# Editing a minibinder against a branched-chain amino acid aminotransferase

Target, the branched-chain amino acid aminotransferase from Planococcaceae: MTTHFEVYSKETDELLHSFTQQDLSKAMSYFNDHLDHYLYVSKPEYQDFRIEGFVLETDDIFRFYNVLIGIYIPKSKMEIVKNEIDSIWNNPDFRYAFTYDANEGVAELNLPLNYLQGFDPTSSIETTIAFVESILKKFASSF

Starting binder, 66 residues: SPEAEQDNVAAFNGLNALRITVIKEPDGDKDDYREKLRRIYEKHPEAIKDPDLRAFYEEVLALINQ

All structures and binding effects here are computed estimates that would need confirming by experiment.

## Mutant 1: R39H

Judged against the starting binder, which served as the template, R39H conferred diminished predicted binding. Arg39, on binder helix 2, had formed a salt bridge with target Asp60 and packed against target Ile61. Histidine kept only the packing, probably because it is shorter and mostly uncharged.

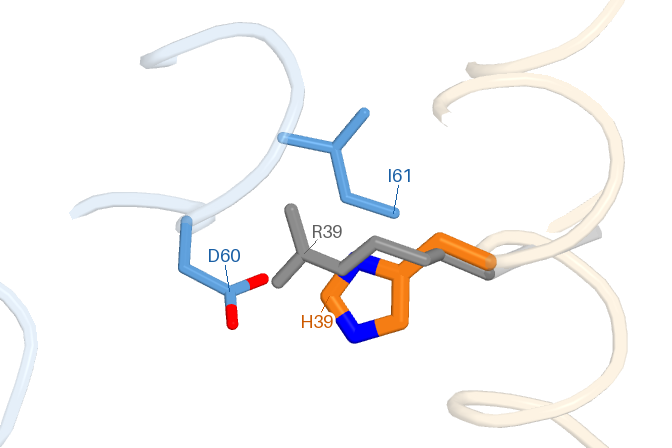
R39H beside target Asp60 and Ile61, with the old side chain gray, the new one orange and target residues blue. Dashes in these pictures mark polar contacts in a single prediction; some don't hold up in repeat predictions, and the text doesn't count them.

## Mutant 2: K36Y

The binder carrying K36Y greatly underperformed the template in predicted binding. Lys36, also on helix 2, had rested against target Ile61 and Phe62, whereas the mutant could not be placed reliably. A rigid ring may fit poorly where lysine's slender, flexible chain lay.

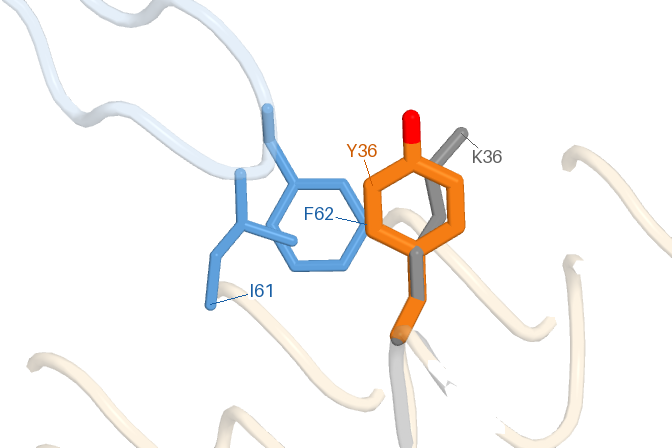
K36Y overlaid on the template's pose, near target Ile61 and Phe62.

## Mutant 3: F12W

When F12W was assessed, it was predicted to bind about as strongly as the template. On binder helix 1, tryptophan preserved phenylalanine's packing against target Arg95 and added a hydrogen bond to the backbone of target Asp93. The extra bond brought no evident gain, and Phe12 stayed.

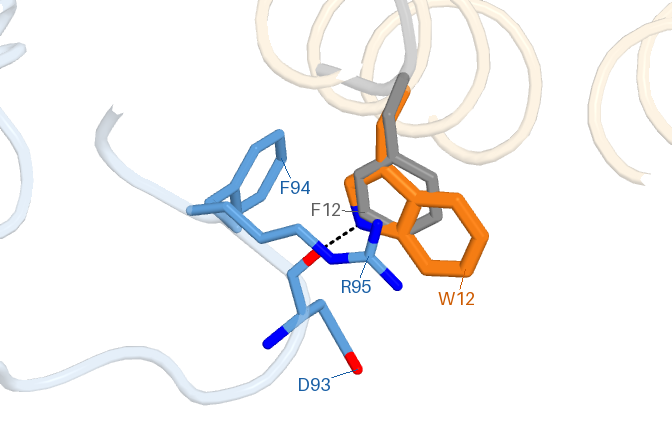
F12W with target Asp93, Phe94 and Arg95.

## Mutant 4: Q6R

The binder bearing Q6R was predicted to engage the target far less tightly than the template did. Gln6, on helix 1, had packed against target Ala97 and Thr99 while hydrogen bonding to Thr99 and the Glu108 backbone. Arginine left the binding mode uncertain, perhaps because it cannot reproduce the amide's geometry against these strands.

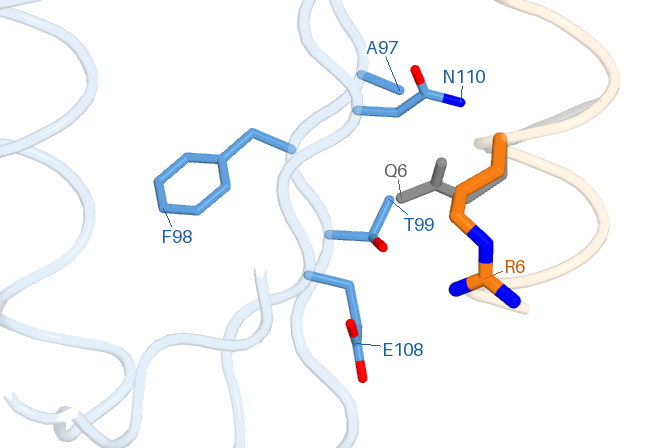
Q6R superimposed on the template's pose, with target Ala97, Thr99 and Glu108.

## Mutant 5: S1N/F12L/K43Q

Set against the template, S1N/F12L/K43Q proved far inferior in computed binding, with no dependable pose. Binder Ser1 had made no lasting contact, but Phe12 had lain against target Arg95, and Lys43 on helix 2 had formed salt bridges with target Asp59 and Asp60. Losing the ring, the charge or both could have been responsible.

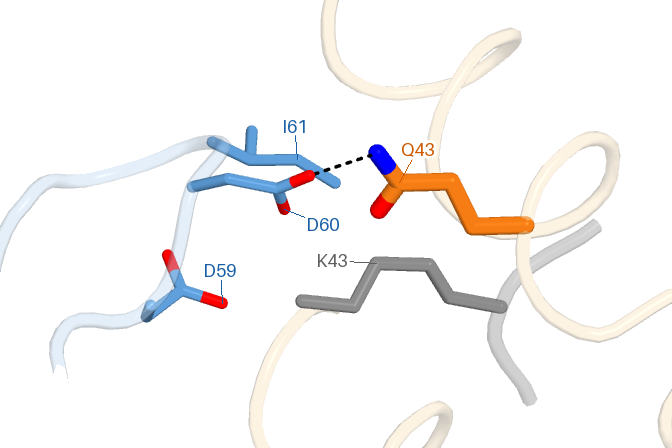
K43Q beside target Asp59, Asp60 and Ile61.

## Mutant 6: Q6H/A17T/I20V

Relative to the template, Q6H/A17T/I20V made a much poorer predicted binder, whose placement was unresolved. Besides replacing the hydrogen-bonding Gln6, it altered two hydrophobic contacts on helix 1: Ala17 against target Phe62 and Phe94, and Ile20 against Phe94. Their separate effects could not be told apart.

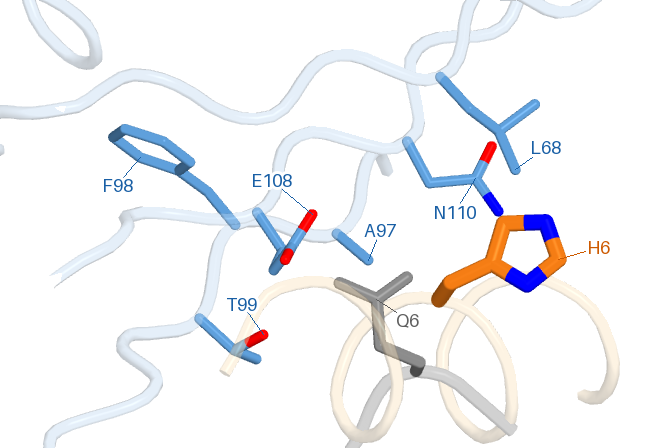
Q6H laid onto the template's pose, near target Ala97, Thr99 and Glu108.

## Mutant 7: F12W/R39S/I40F

F12W/R39S/I40F conferred sharply diminished predicted binding compared with the template. Binder Trp12 made the same contacts as in mutant 3, so suspicion fell on helix 2. There, Ser39 lost the salt bridge to target Asp60 and only grazed Ile61, while Phe40, despite its size, failed to keep Ile40's packing on target Phe62.

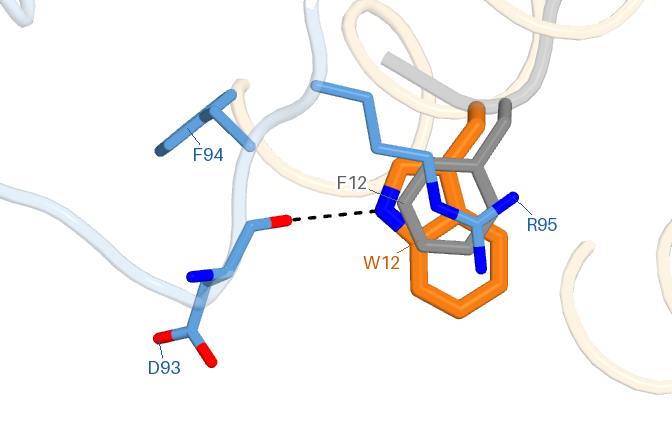
F12W among target Asp93, Phe94 and Arg95.

## Mutant 8: G14L

The binder carrying G14L outperformed the template in predicted binding. Gly14, on helix 1, had only brushed target Phe62, whereas leucine packed against target Ile61 and Phe64. It probably helped by covering hydrophobic surface, and leucine also favors a helix more than glycine does.

Binder Arg39 gained a hydrogen bond to the target's Asp60 backbone, although binder Ile40 and Lys43 lost packing on Phe62 and Ile61, respectively. This mutant became the template.

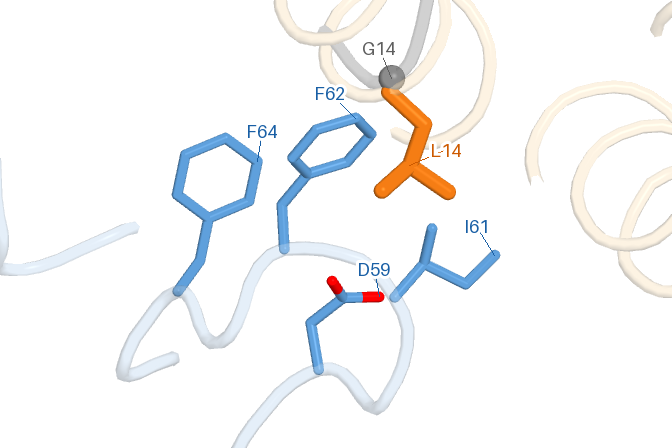
G14L with target Asp59, Ile61, Phe62 and Phe64.

## Mutant 9: V9Y/I40V/K43P

On assessment, V9Y/I40V/K43P was predicted to bind far less strongly than the new template, and no trustworthy pose emerged. Tyrosine may have crowded the site where binder Val9 met target Arg95, Tyr96 and Ala97. Proline removed Lys43's salt bridges and could have distorted helix 2, while binder Ile40 had already been marginal to the interface.

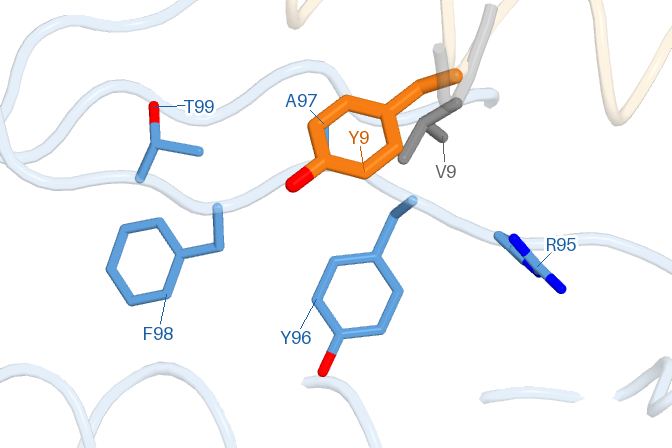
V9Y overlaid on the template's pose, beside target Arg95, Tyr96 and Ala97.

## Mutant 10: E5F/F12W/L18P

The binder bearing E5F/F12W/L18P engaged the target much less tightly than the template in the prediction, with no settled orientation. Binder Glu5 had packed on target Thr99, and Leu18 on target Phe62. F12W had been tolerated earlier, and a proline disrupting helix 1 was a plausible but unisolated cause.

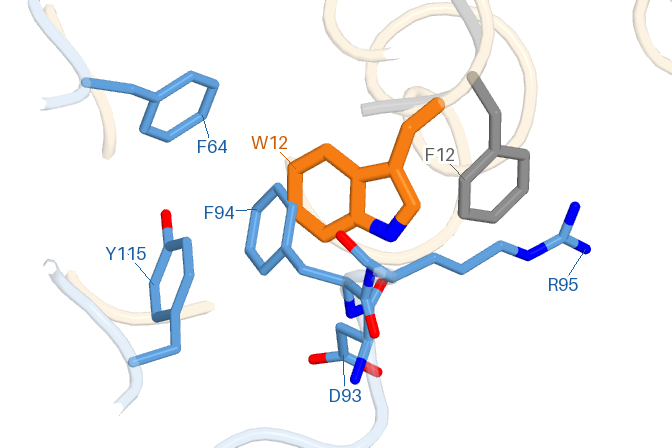
F12W superimposed on the template's pose, near target Asp93, Phe94 and Arg95.

## Mutant 11: P2F/Q6F/A17V

P2F/Q6F/A17V was compared with the template, and its predicted binding was far inferior. Binder Phe2, like the proline, only skimmed the target, and Val17 retained contact with target Phe62 and Phe94. Binder Phe6 packed on target Ala97, Thr99 and Asn110 but lacked glutamine's hydrogen bonds, and binder Glu5 and Val9 lost contacts. Hydrophobic packing seemed a poor substitute for those bonds, although Q6F was not tested alone.

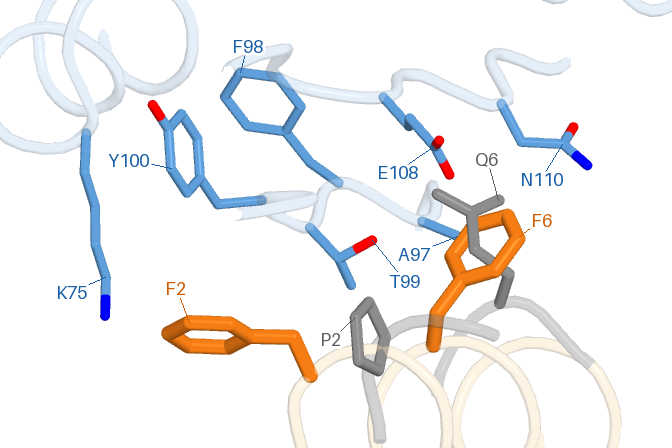
Q6F and P2F with target Ala97, Thr99, Tyr100 and Asn110.

## Mutant 12: F12K

Relative to the template, F12K made a far poorer predicted binder, without a reliable pose. It replaced the binder's ring against target Arg95 with a like charge. Together with the tolerance of tryptophan, this suggested that the arginine prefers an aromatic neighbor.

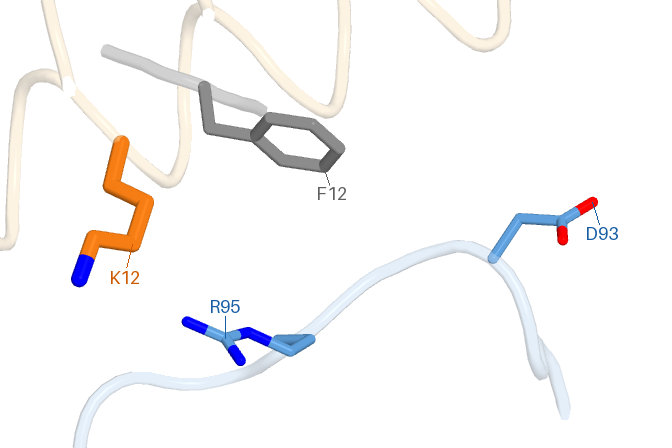
F12K near target Asp93 and Arg95.

## Mutant 13: N16Q/V22I/K24A

Judged against the template, N16Q/V22I/K24A conferred improved predicted binding. On helix 1, Gln16 kept asparagine's hydrogen bond to the backbone of target Asp93 and, being one methylene longer, also packed against Asp93 and Phe94. Binder Lys43 regained its packing on target Ile61.

Binder positions 22 and 24 made no persistent target contact before or after. N16Q thus offered the most visible explanation, but indirect help from the others remained possible. All three edits passed into the template.

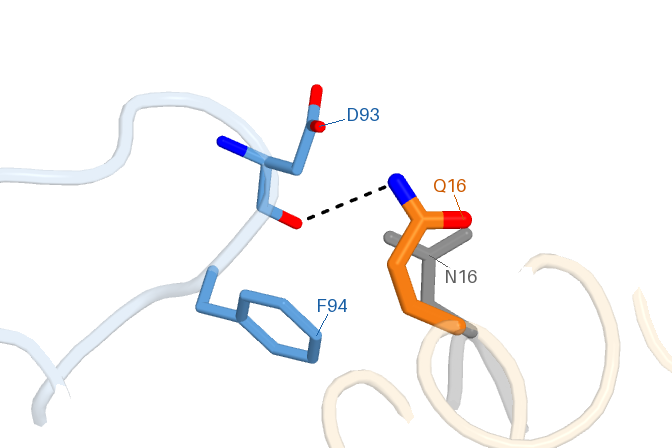
N16Q beside target Asp93 and Phe94.

## Mutant 14: E5Y/V9A/F12L

The binder carrying E5Y/V9A/F12L fell far short of the updated template in modelled binding. Binder Tyr5 lost touch with target Thr99, Ala9 made only glancing contacts, and Leu12 packed on target Ala97 instead of Arg95. The binder shifted, and its Gln6 lost both hydrogen bonds. New bonds from binder Asn13 to the target's Ala97 and Asn110 backbones evidently did not compensate.

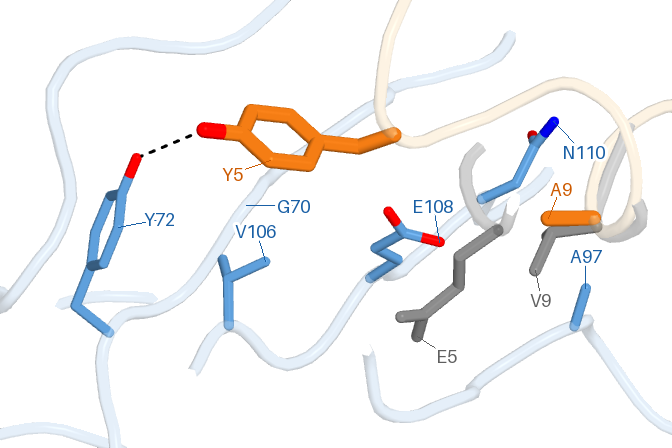
E5Y and V9A near target Ala97, Glu108 and Asn110, with the template laid onto the new pose.

## Mutant 15: Q6I

Assessed for binding, Q6I was predicted to hold the target far less strongly than the template. Isoleucine, whose side chain cannot hydrogen bond, lost the links to target Thr99 and Glu108 and only grazed target Leu68, Glu108 and Asn110. Binder Glu5 and Leu14 also lost packing on target Thr99 and Phe64, respectively, suggesting that Gln6 helped position the whole helix.

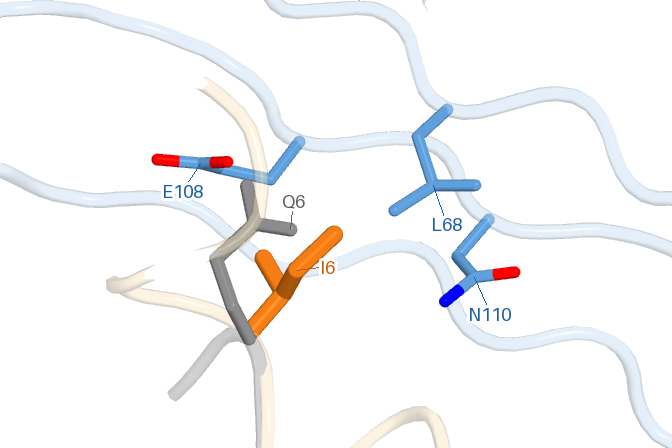
Q6I near target Leu68, Glu108 and Asn110, with the template overlaid on the new pose.

## Mutant 16: K36G

The binder bearing K36G was expected to engage the target far less tightly than the template did. Glycine gave up the packing on target Ile61 and Phe62 and may have loosened helix 2. With tyrosine also disfavored, this position appeared to need a side chain with both reach and flexibility.

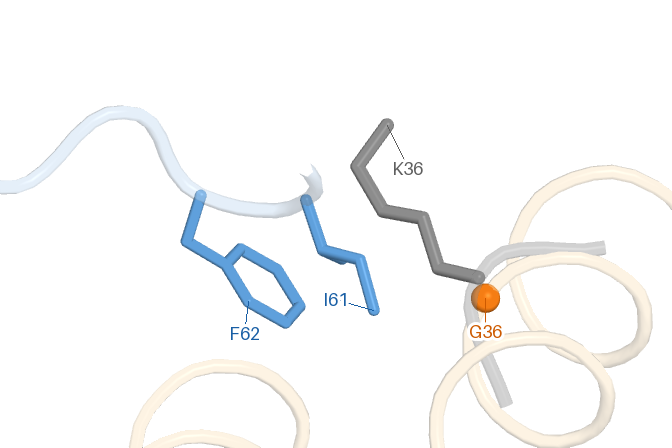
K36G beside target Ile61 and Phe62.

## Mutant 17: E5T/V9W/K43F

Set against the template, E5T/V9W/K43F was far inferior in predicted binding. Binder Thr5 lost contact with target Thr99, and Trp9 packed on target Ala97 and Thr99, abandoning Arg95 and Tyr96. Binder Phe43 lay against target Asp60 and Ile61 but could form no salt bridges. The unedited Gln6 again lost its hydrogen bonds, possibly because the bulky tryptophan displaced helix 1.

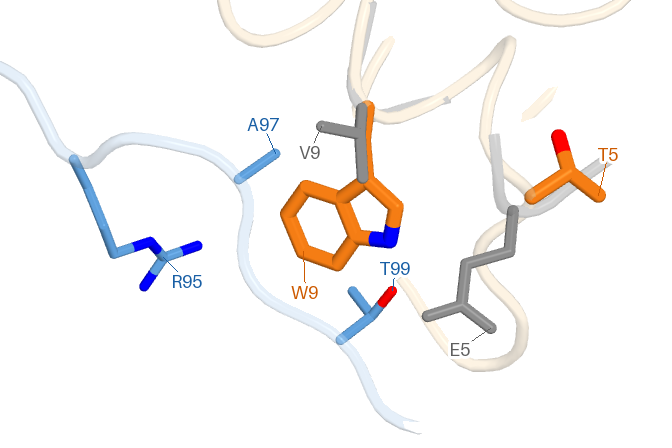
V9W and E5T with target Arg95, Ala97 and Thr99, with the template superimposed on the new pose.

## The final design and what the predictions favor

The best design was mutant 13, carrying G14L/N16Q/V22I/K24A. Its predicted binding was far better than the starting binder's, and its interface was modelled with confidence.

Final binder: SPEAEQDNVAAFNLLQALRITIIAEPDGDKDDYREKLRRIYEKHPEAIKDPDLRAFYEEVLALINQ

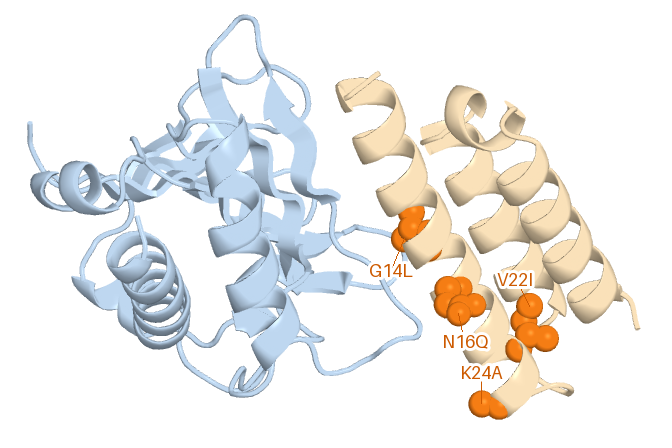
The final complex, with the target pale blue, the binder pale orange and side chains differing from the start as orange spheres.

On binder helix 1, the predictions favored Gln6 for hydrogen bonding to target Thr99 and the Glu108 backbone, and an aromatic residue at position 12 against target Arg95. Binder Val9 appeared suitably sized for target Arg95, Tyr96 and Ala97, though it was only changed in combination. Leu14 covered target Ile61 and Phe64, with Ala17, Leu18 and Ile20 extending the hydrophobic face over target Phe62 and Phe94. Binder Asn13 and Gln16 supplied amides to the target backbone at Arg95 and Asp93.

On helix 2, the predictions favored long, basic side chains: Lys36 lying against target Ile61 and Phe62, and Arg39 and Lys43 pairing with the acidic patch of target Asp59 and Asp60.

They argued against replacing binder Gln6 or Lys36, putting lysine beside target Arg95, or removing the salt bridge at position 39. Bulky rings at position 9, helix prolines and uncharged residues at position 43 also looked best avoided, though that evidence came only from combined edits.